# Fitting a nanobody to a lysine-rich toxin surface

A surface crowded with lysines poses a double problem: their charged tips need water or polar partners, while their long stems and hydrophobic neighbours suit nonpolar company. The target here, a type II toxin-antitoxin mRNA interferase toxin of the RelE/StbE family from Bdellovibrionales, presented this mixture across helices and strands.

Target sequence: MTQIRNTKKCKKRFKKDIERGLFSREDLIVLKLWAKEMEEFGPKYIEDSYEWRDHALERQWQGYRASCFSTSGRIIYKIIDEKTVEICEVERITPDHDYKK

Starting nanobody (VHH), 125 residues: QVQLQESGGGLVQPGGSLRLSCAASGFPIEFNTMGWFRQAPGKEREFVAASSQLFGKTNYADSVKGRFTISTDNAKNTVYLQMNSLNSGDTAVYYCAAELLYDRDYSDPENYDYWGQGTQVTVSS

Backbone model:
Amino acid sequence: MTQIRNTKKCKKRFKKDIERGLFSREDLIVLKLWAKEMEEFGPKYIEDSYEWRDHALERQWQGYRASCFSTSGRIIYKIIDEKTVEICEVERITPDHDYKK
Amino acid sequence: QVQLQESGGGLVQPGGSLRLSCAASGFPIEFNTMGWFRQAPGKEREFVAASSQLFGKTNYADSVKGRFTISTDNAKNTVYLQMNSLNSGDTAVYYCAAELLYDRDYSDPENYDYWGQGTQVTVSS
């Protein structure tokens, strides 16, 4: 059982990016489908899906993974194991692949 | 562009009923969490009800359970709040809100990205 939680920083940035028009309507729908699949099927299902091109990150992002919601868009998250539940904590949603700074 | 527009507020006697509507444009409501919040003078905005159709979830604040019902009409892209057995504690401006980024915590107003202008509900004898 996996529950999605967004960090305060992620929520704040997402709101700003929405206001700047950086997400298409399709991007937002795909983000919802990702969230639904993550909560219903868990992180292993996401990792095994070709559609998400999910991969582990390295260096300063060690322990995080990225899923792709568009050509340039990334969802950056980590899985926290809290005994009876896994938490998918979303750290960043970037529409332009500019998350390594 | 996303817009939310509430209607249906007004003056009602205690024990009466009102139905609020929230017409959405710029996004389909069936894919998002839609929420109702309210704010009385001098108080913080408080959660009333939320519907997450994609996740099959409907939630209510304890103070309105059994009296209020959130519902949707996807063909009209509209969310409703049916309010029955109203009392003076229900007097407030009611806001419709949309959460475009899914979060497990449906009652936190900071998780909602778009807000309507609000509609006044006044319950007085």

Structures and changes in binding were all computed, not measured. Numbering runs sequentially along each chain, without an antibody scheme. Every swap was made on the binder's running best, within its recognition loops, CDR1 to CDR3.

## 1. Leu101Gln + Asp103Ile

The predicted effect of Leu101Gln + Asp103Ile on binding, judged against the starting design, was a reduction. In CDR3, Leu101 had rested against target Asn6, Phe14 and Ile93, while Asp103 hydrogen-bonded to Asn6. The variant could not be placed reliably, and either swap might have been responsible.

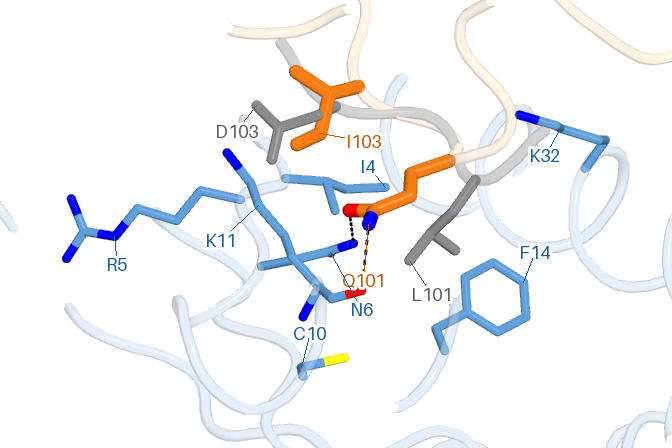
Leu101Gln + Asp103Ile near target Asn6 and Phe14, with old side chains gray, new ones orange and target residues blue. Each close-up shows one of several predicted models, with close polar atoms joined by dashes; the description keeps to bonds found in a majority of the models.

## 2. Phe31Lys + Asp103Thr

Owing to Phe31Lys + Asp103Thr, the modelled complex weakened. Phe31 in CDR1 had only grazed target Ile29 and Lys32. No dependable pose emerged, but adding a positive charge and removing a negative one plausibly suited this basic surface poorly.

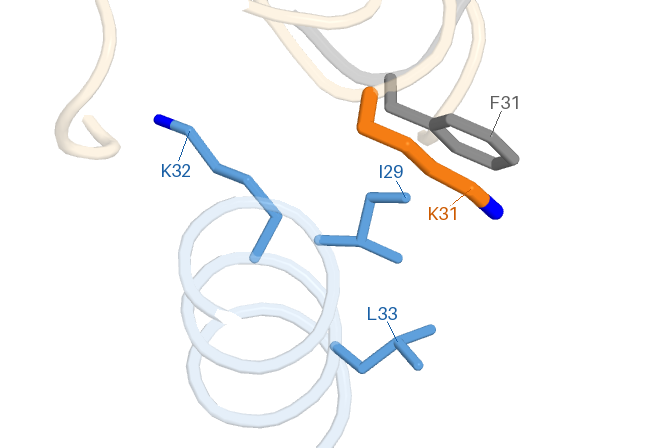
Phe31Lys beside target Ile29, Lys32 and Leu33.

## 3. Leu101Asp + Tyr102Phe

The Leu101Asp + Tyr102Phe variant's predicted grip was looser than before. Tyr102 in CDR3 had lain against target Ile4, Ala35 and Glu39, hydrogen-bonding to Glu39 and, through its backbone, to Asn6. The pair removed its hydroxyl and charged its nonpolar neighbour, leaving the binding geometry uncertain.

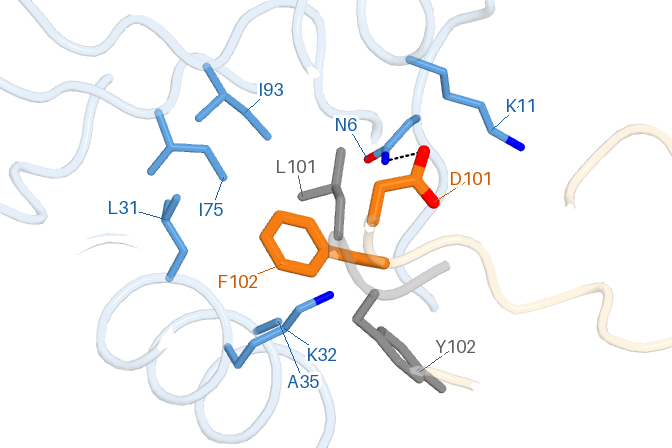
Leu101Asp + Tyr102Phe near target Asn6, Ala35 and Ile93.

## 4. Leu101His

The Leu101His variant was expected to lose much affinity. This lone swap isolated position 101. Although no trustworthy pose resulted, histidine's polar ring was probably a poor substitute for leucine against target Phe14 and Ile93.

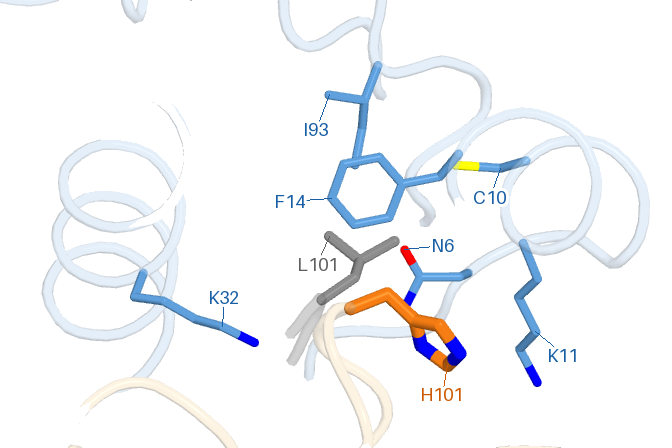
Leu101His beside target Asn6, Phe14 and Ile93.

## 5. Leu101Ala

With Leu101Ala on the binder, computed affinity decreased relative to the running best. Its placement was again uncertain. Alanine is nonpolar but short, suggesting that the target's hydrophobic patch also required reach.

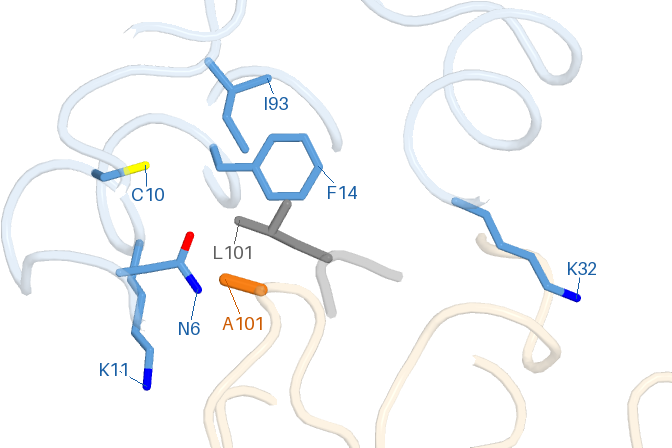
Leu101Ala near target Cys10, Phe14 and Ile93.

## 6. Leu101Asp + Asp113Tyr

Leu101Asp + Asp113Tyr yielded a much looser predicted binder. Asp113 in CDR3 had merely brushed target Lys15. Burying aspartate in leucine's place would cost it favourable contact with water, though without a reliable pose neither swap's share was clear.

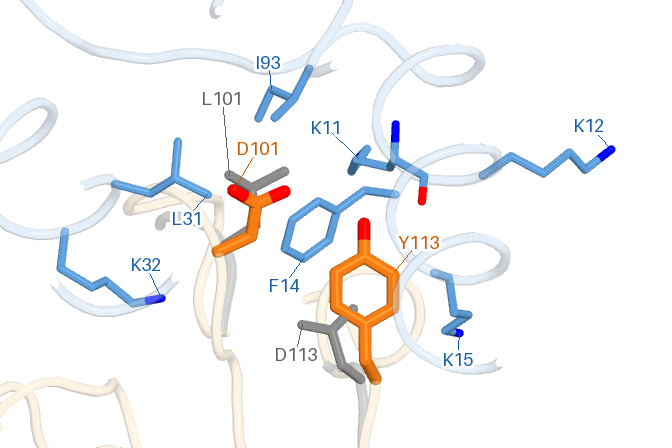
Leu101Asp + Asp113Tyr laid onto the earlier design's pose, near target Phe14, Lys15 and Ile93.

## 7. Phe55Lys + Tyr102Lys

The computed effect of Phe55Lys + Tyr102Lys on binding was a large reduction. Phe55 in CDR2 had leaned on target Ala35 and Lys36. Replacing both aromatic rings with cations may have sacrificed packing and repelled the target's lysines, but the new contacts could not be established.

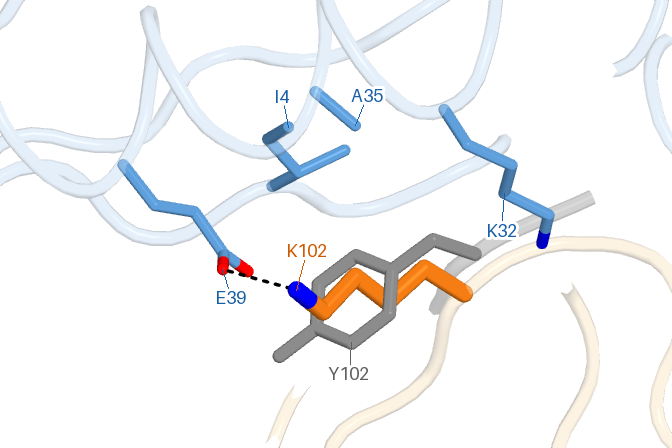
Tyr102Lys near target Ile4, Lys32, Ala35 and Glu39.

## 8. Leu100Trp + Leu101Ile

With Leu100Trp + Leu101Ile, the modelled complex stayed about as strong as before. In CDR3, Trp100 kept the backbone hydrogen bond to target Lys32 and added packing against Ile18 and Leu28. Ile101 preserved leucine's contacts, as befits a similar hydrocarbon. Neither swap was kept.

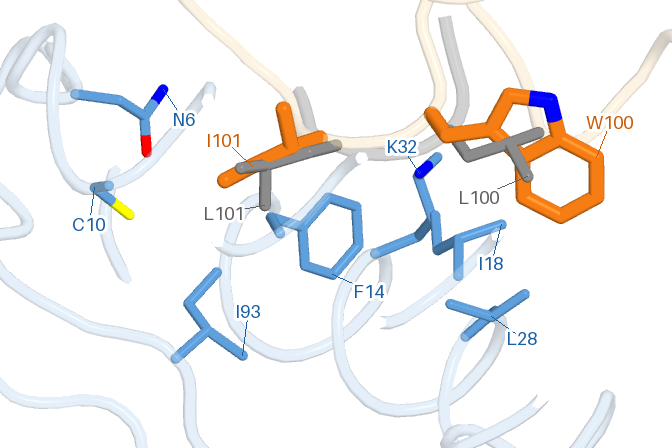
Leu100Trp + Leu101Ile among target Phe14, Ile18, Leu28 and Ile93.

## 9. Tyr102Trp + Asp113His

The Tyr102Trp + Asp113His variant's predicted grip was about as tight as before. Trp102 reached target Leu31, Trp34, Val90 and Ile93 but gave up tyrosine's hydrogen bond to Glu39, while His113 settled against target Lys15. Added packing may have offset lost polar contact. The starting design stayed.

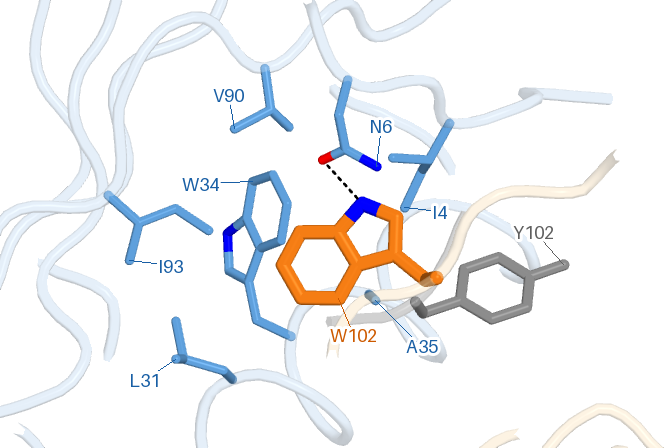
Tyr102Trp among target Ile4, Leu31, Trp34 and Val90.

## 10. Leu101Trp

The Leu101Trp variant was expected to roughly keep the running best's affinity. Tryptophan retained target Phe14 and Ile93, reached Leu31, Ala35 and Ile75, and hydrogen-bonded to Asn6. The patch apparently accommodated a larger hydrophobe without rewarding it, and the swap was dropped.

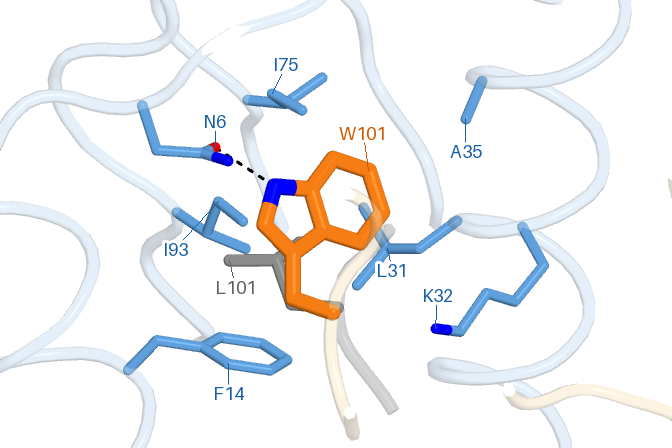
Leu101Trp among target Asn6, Phe14, Ile75 and Ile93.

## 11. Glu30Ser

With Glu30Ser on the binder, predicted affinity increased greatly, making this the running best. Neither residue at this CDR1 position touched the target steadily. Elsewhere, binder Phe31 gained a backbone hydrogen bond to target Lys32, binder Glu110 formed a salt bridge with Lys8, and binder Tyr102 left Ala35. Direct contacts did not explain the gain; a shift in the loop's preferred shape was one possibility.

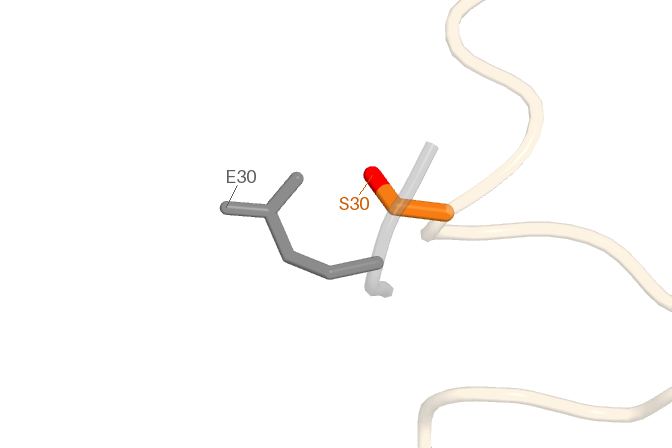
Glu30Ser, with no target residue close enough to draw.

## 12. Phe31Leu + Leu54Phe

Phe31Leu + Leu54Phe yielded a tighter predicted binder, and both swaps were carried forward. Binder Leu31 kept phenylalanine's contacts and added packing against target Lys32. In CDR2, Phe54 covered target Lys32 and now Leu33, losing a backbone hydrogen bond to Lys36. Binder Phe55 also met Lys32, while Glu99 and Asn111 engaged target Lys11. Better enclosure of Lys32's stem may have helped, though neither swap was isolated.

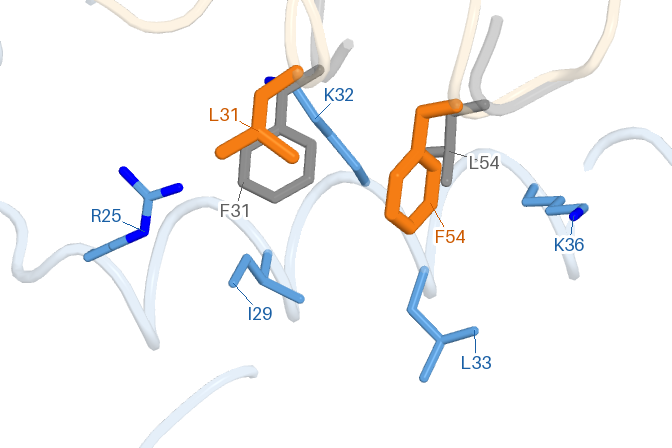
Phe31Leu + Leu54Phe near target Ile29, Lys32 and Leu33.

## 13. Leu101Trp

The predicted effect of Leu101Trp on binding, judged against this running best, was a reduction. Tryptophan again touched more of the target than leucine, while binder Asn111 lost its packing against target Lys11. The same swap had been neutral earlier, so the adjusted interface perhaps tolerated bulk less well.

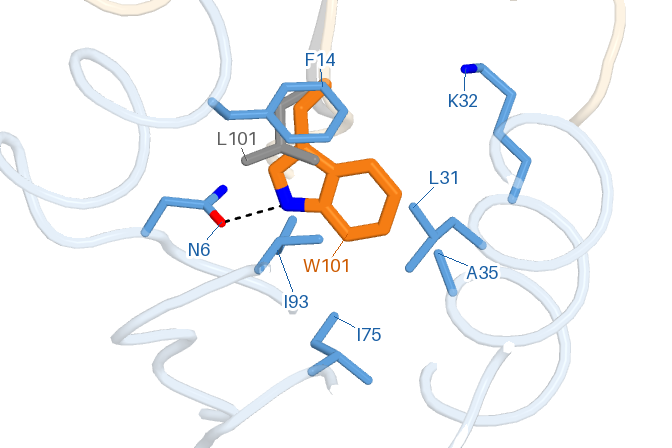
Leu101Trp beside target Phe14, Leu31, Lys32 and Ile93.

## 14. Lys57Asn + Tyr102Leu

Owing to Lys57Asn + Tyr102Leu, the modelled complex weakened sharply. Target Glu39 lost its salt bridge with CDR2's Lys57 and its hydrogen bond from Tyr102. Asn57 found no lasting partner, and Leu102 touched target Ala35 instead of Ile4. A new bridge from binder Arg104 to Glu39 apparently could not compensate.

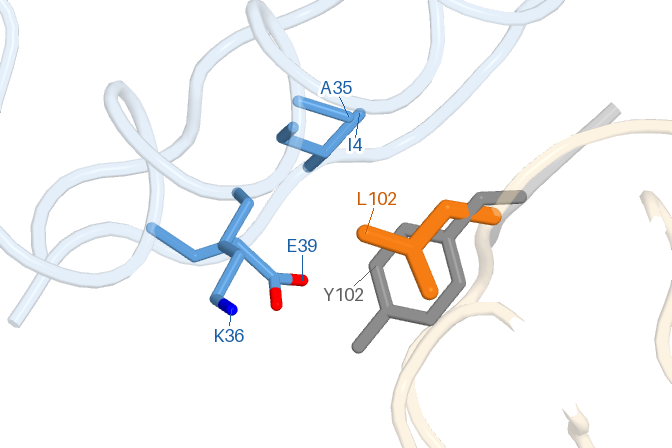
Tyr102Leu near target Ile4, Ala35 and Glu39.

## 15. Leu31Ile + Tyr102Phe

The Leu31Ile + Tyr102Phe variant's computed grip was looser than before. Ile31 kept target Ile29 but lost Lys32. Phe102 lay among target hydrophobes, including Trp34 and Ile75, without tyrosine's hydrogen bonds to Asn6 and Glu39, and binder Lys57's salt bridge disappeared. Broader packing seemingly failed to repay these losses.

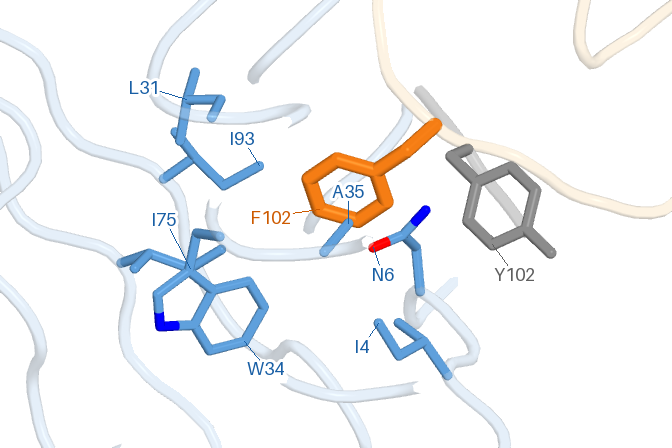
Tyr102Phe among target Ile4, Trp34, Ile75 and Ile93.

## 16. Leu31Phe + Asp103Leu

The Leu31Phe + Asp103Leu variant was expected to lose much affinity. Phe31 retained leucine's contacts, whereas Leu103 touched target Asn6 and Lys11 without aspartate's hydrogen bonds. Binder Asp113 replaced Glu99 as Lys11's salt-bridge partner. The lost hydrogen bonds were a likely cause, though reverting position 31 may have contributed.

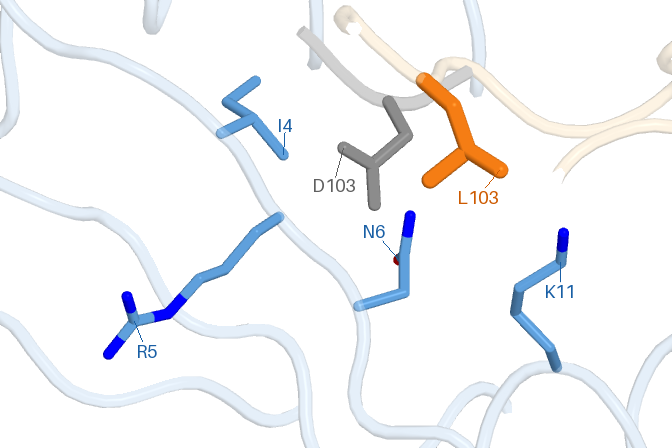
Asp103Leu beside target Asn6 and Lys11.

## 17. Glu99Asp + Arg104Ser

With Glu99Asp + Arg104Ser in CDR3, predicted affinity increased, and both swaps joined the running best. Asp99 maintained the salt bridge to target Lys11. Ser104 kept arginine's backbone pairing with target Ile4 and added hydrogen bonds to that backbone and Glu39. Binder Asp103 and Asp113 also bridged to Lys11, although Leu100 lost some packing. A small hydroxyl side chain and less positive charge plausibly suited this site, but the credit belonged to the pair.

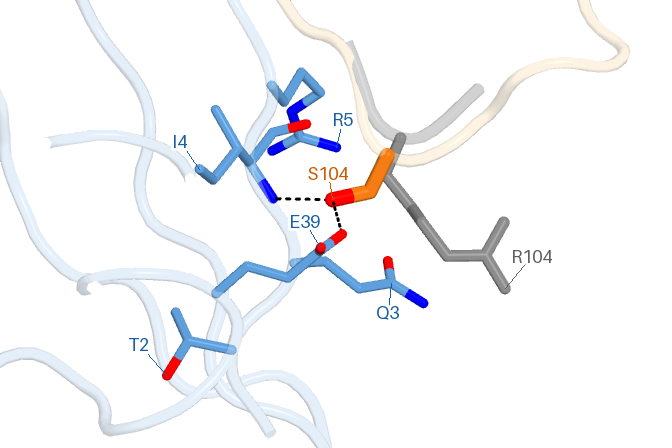
Arg104Ser near target Gln3, Ile4 and Glu39.

## 18. Phe54Asp

Phe54Asp yielded a binder predicted to be about equivalent to the running best, and was not kept. Asp54 lost target Leu33, stayed against Lys32 and regained the backbone hydrogen bond to Lys36. An acid near these lysines may have been worth as much as the ring's packing.

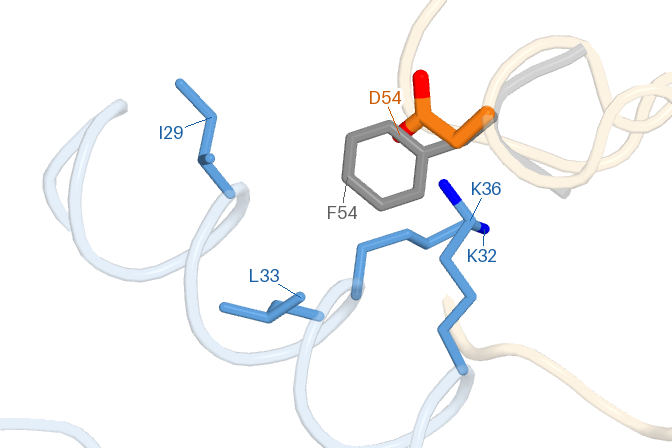
Phe54Asp beside target Lys32, Leu33 and Lys36.

## The resulting design and what the target wants

The overall best came from step 17 and carried Glu30Ser + Phe31Leu + Leu54Phe + Glu99Asp + Arg104Ser. It was predicted to bind far better than the start, with a confidently modelled interface.

Final sequence: QVQLQESGGGLVQPGGSLRLSCAASGFPISLNTMGWFRQAPGKEREFVAASSQFFGKTNYADSVKGRFTISTDNAKNTVYLQMNSLNSGDTAVYYCAADLLYDSDYSDPENYDYWGQGTQVTVSS

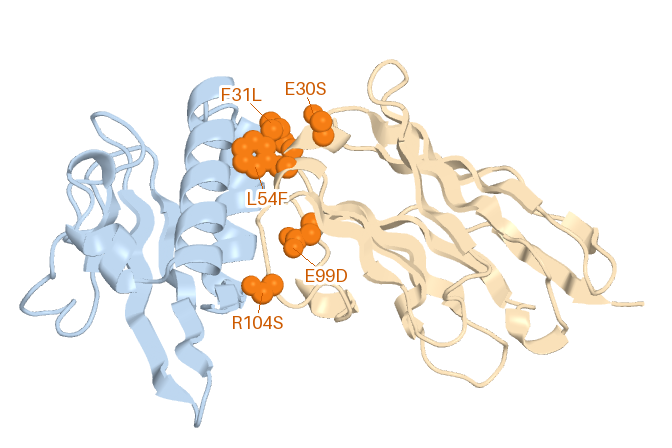
The whole final complex, target pale blue and binder pale orange, with side chains that differ from the start as orange spheres.

The predictions favoured an interface centred on CDR3. Position 101 suited a leucine-sized hydrophobe against target Phe14 and Ile93. Binder Tyr102 combined packing with a hydrogen bond to target Glu39, Asp103 held target Asn6, and Ser104 paired with target Ile4. Acids at binder positions 99, 103, 110 and 113 met target Lys11 or Lys8.

Around that core, they favoured nonpolar residues at binder 31 and 55 along the target helix bearing Lys32, and Lys57 opposite target Glu39. Serine was much preferred to glutamate at binder 30 despite making no steady contact, while 54 accepted either a ring or an acid.

They disfavoured small or polar residues at 101 and, on the evidence of paired swaps only, replacing Asp103 or putting lysine at 31, 55 or 102. Tryptophans at 100 to 102 added contacts without improving predicted binding, which argued against adding bulk for its own sake.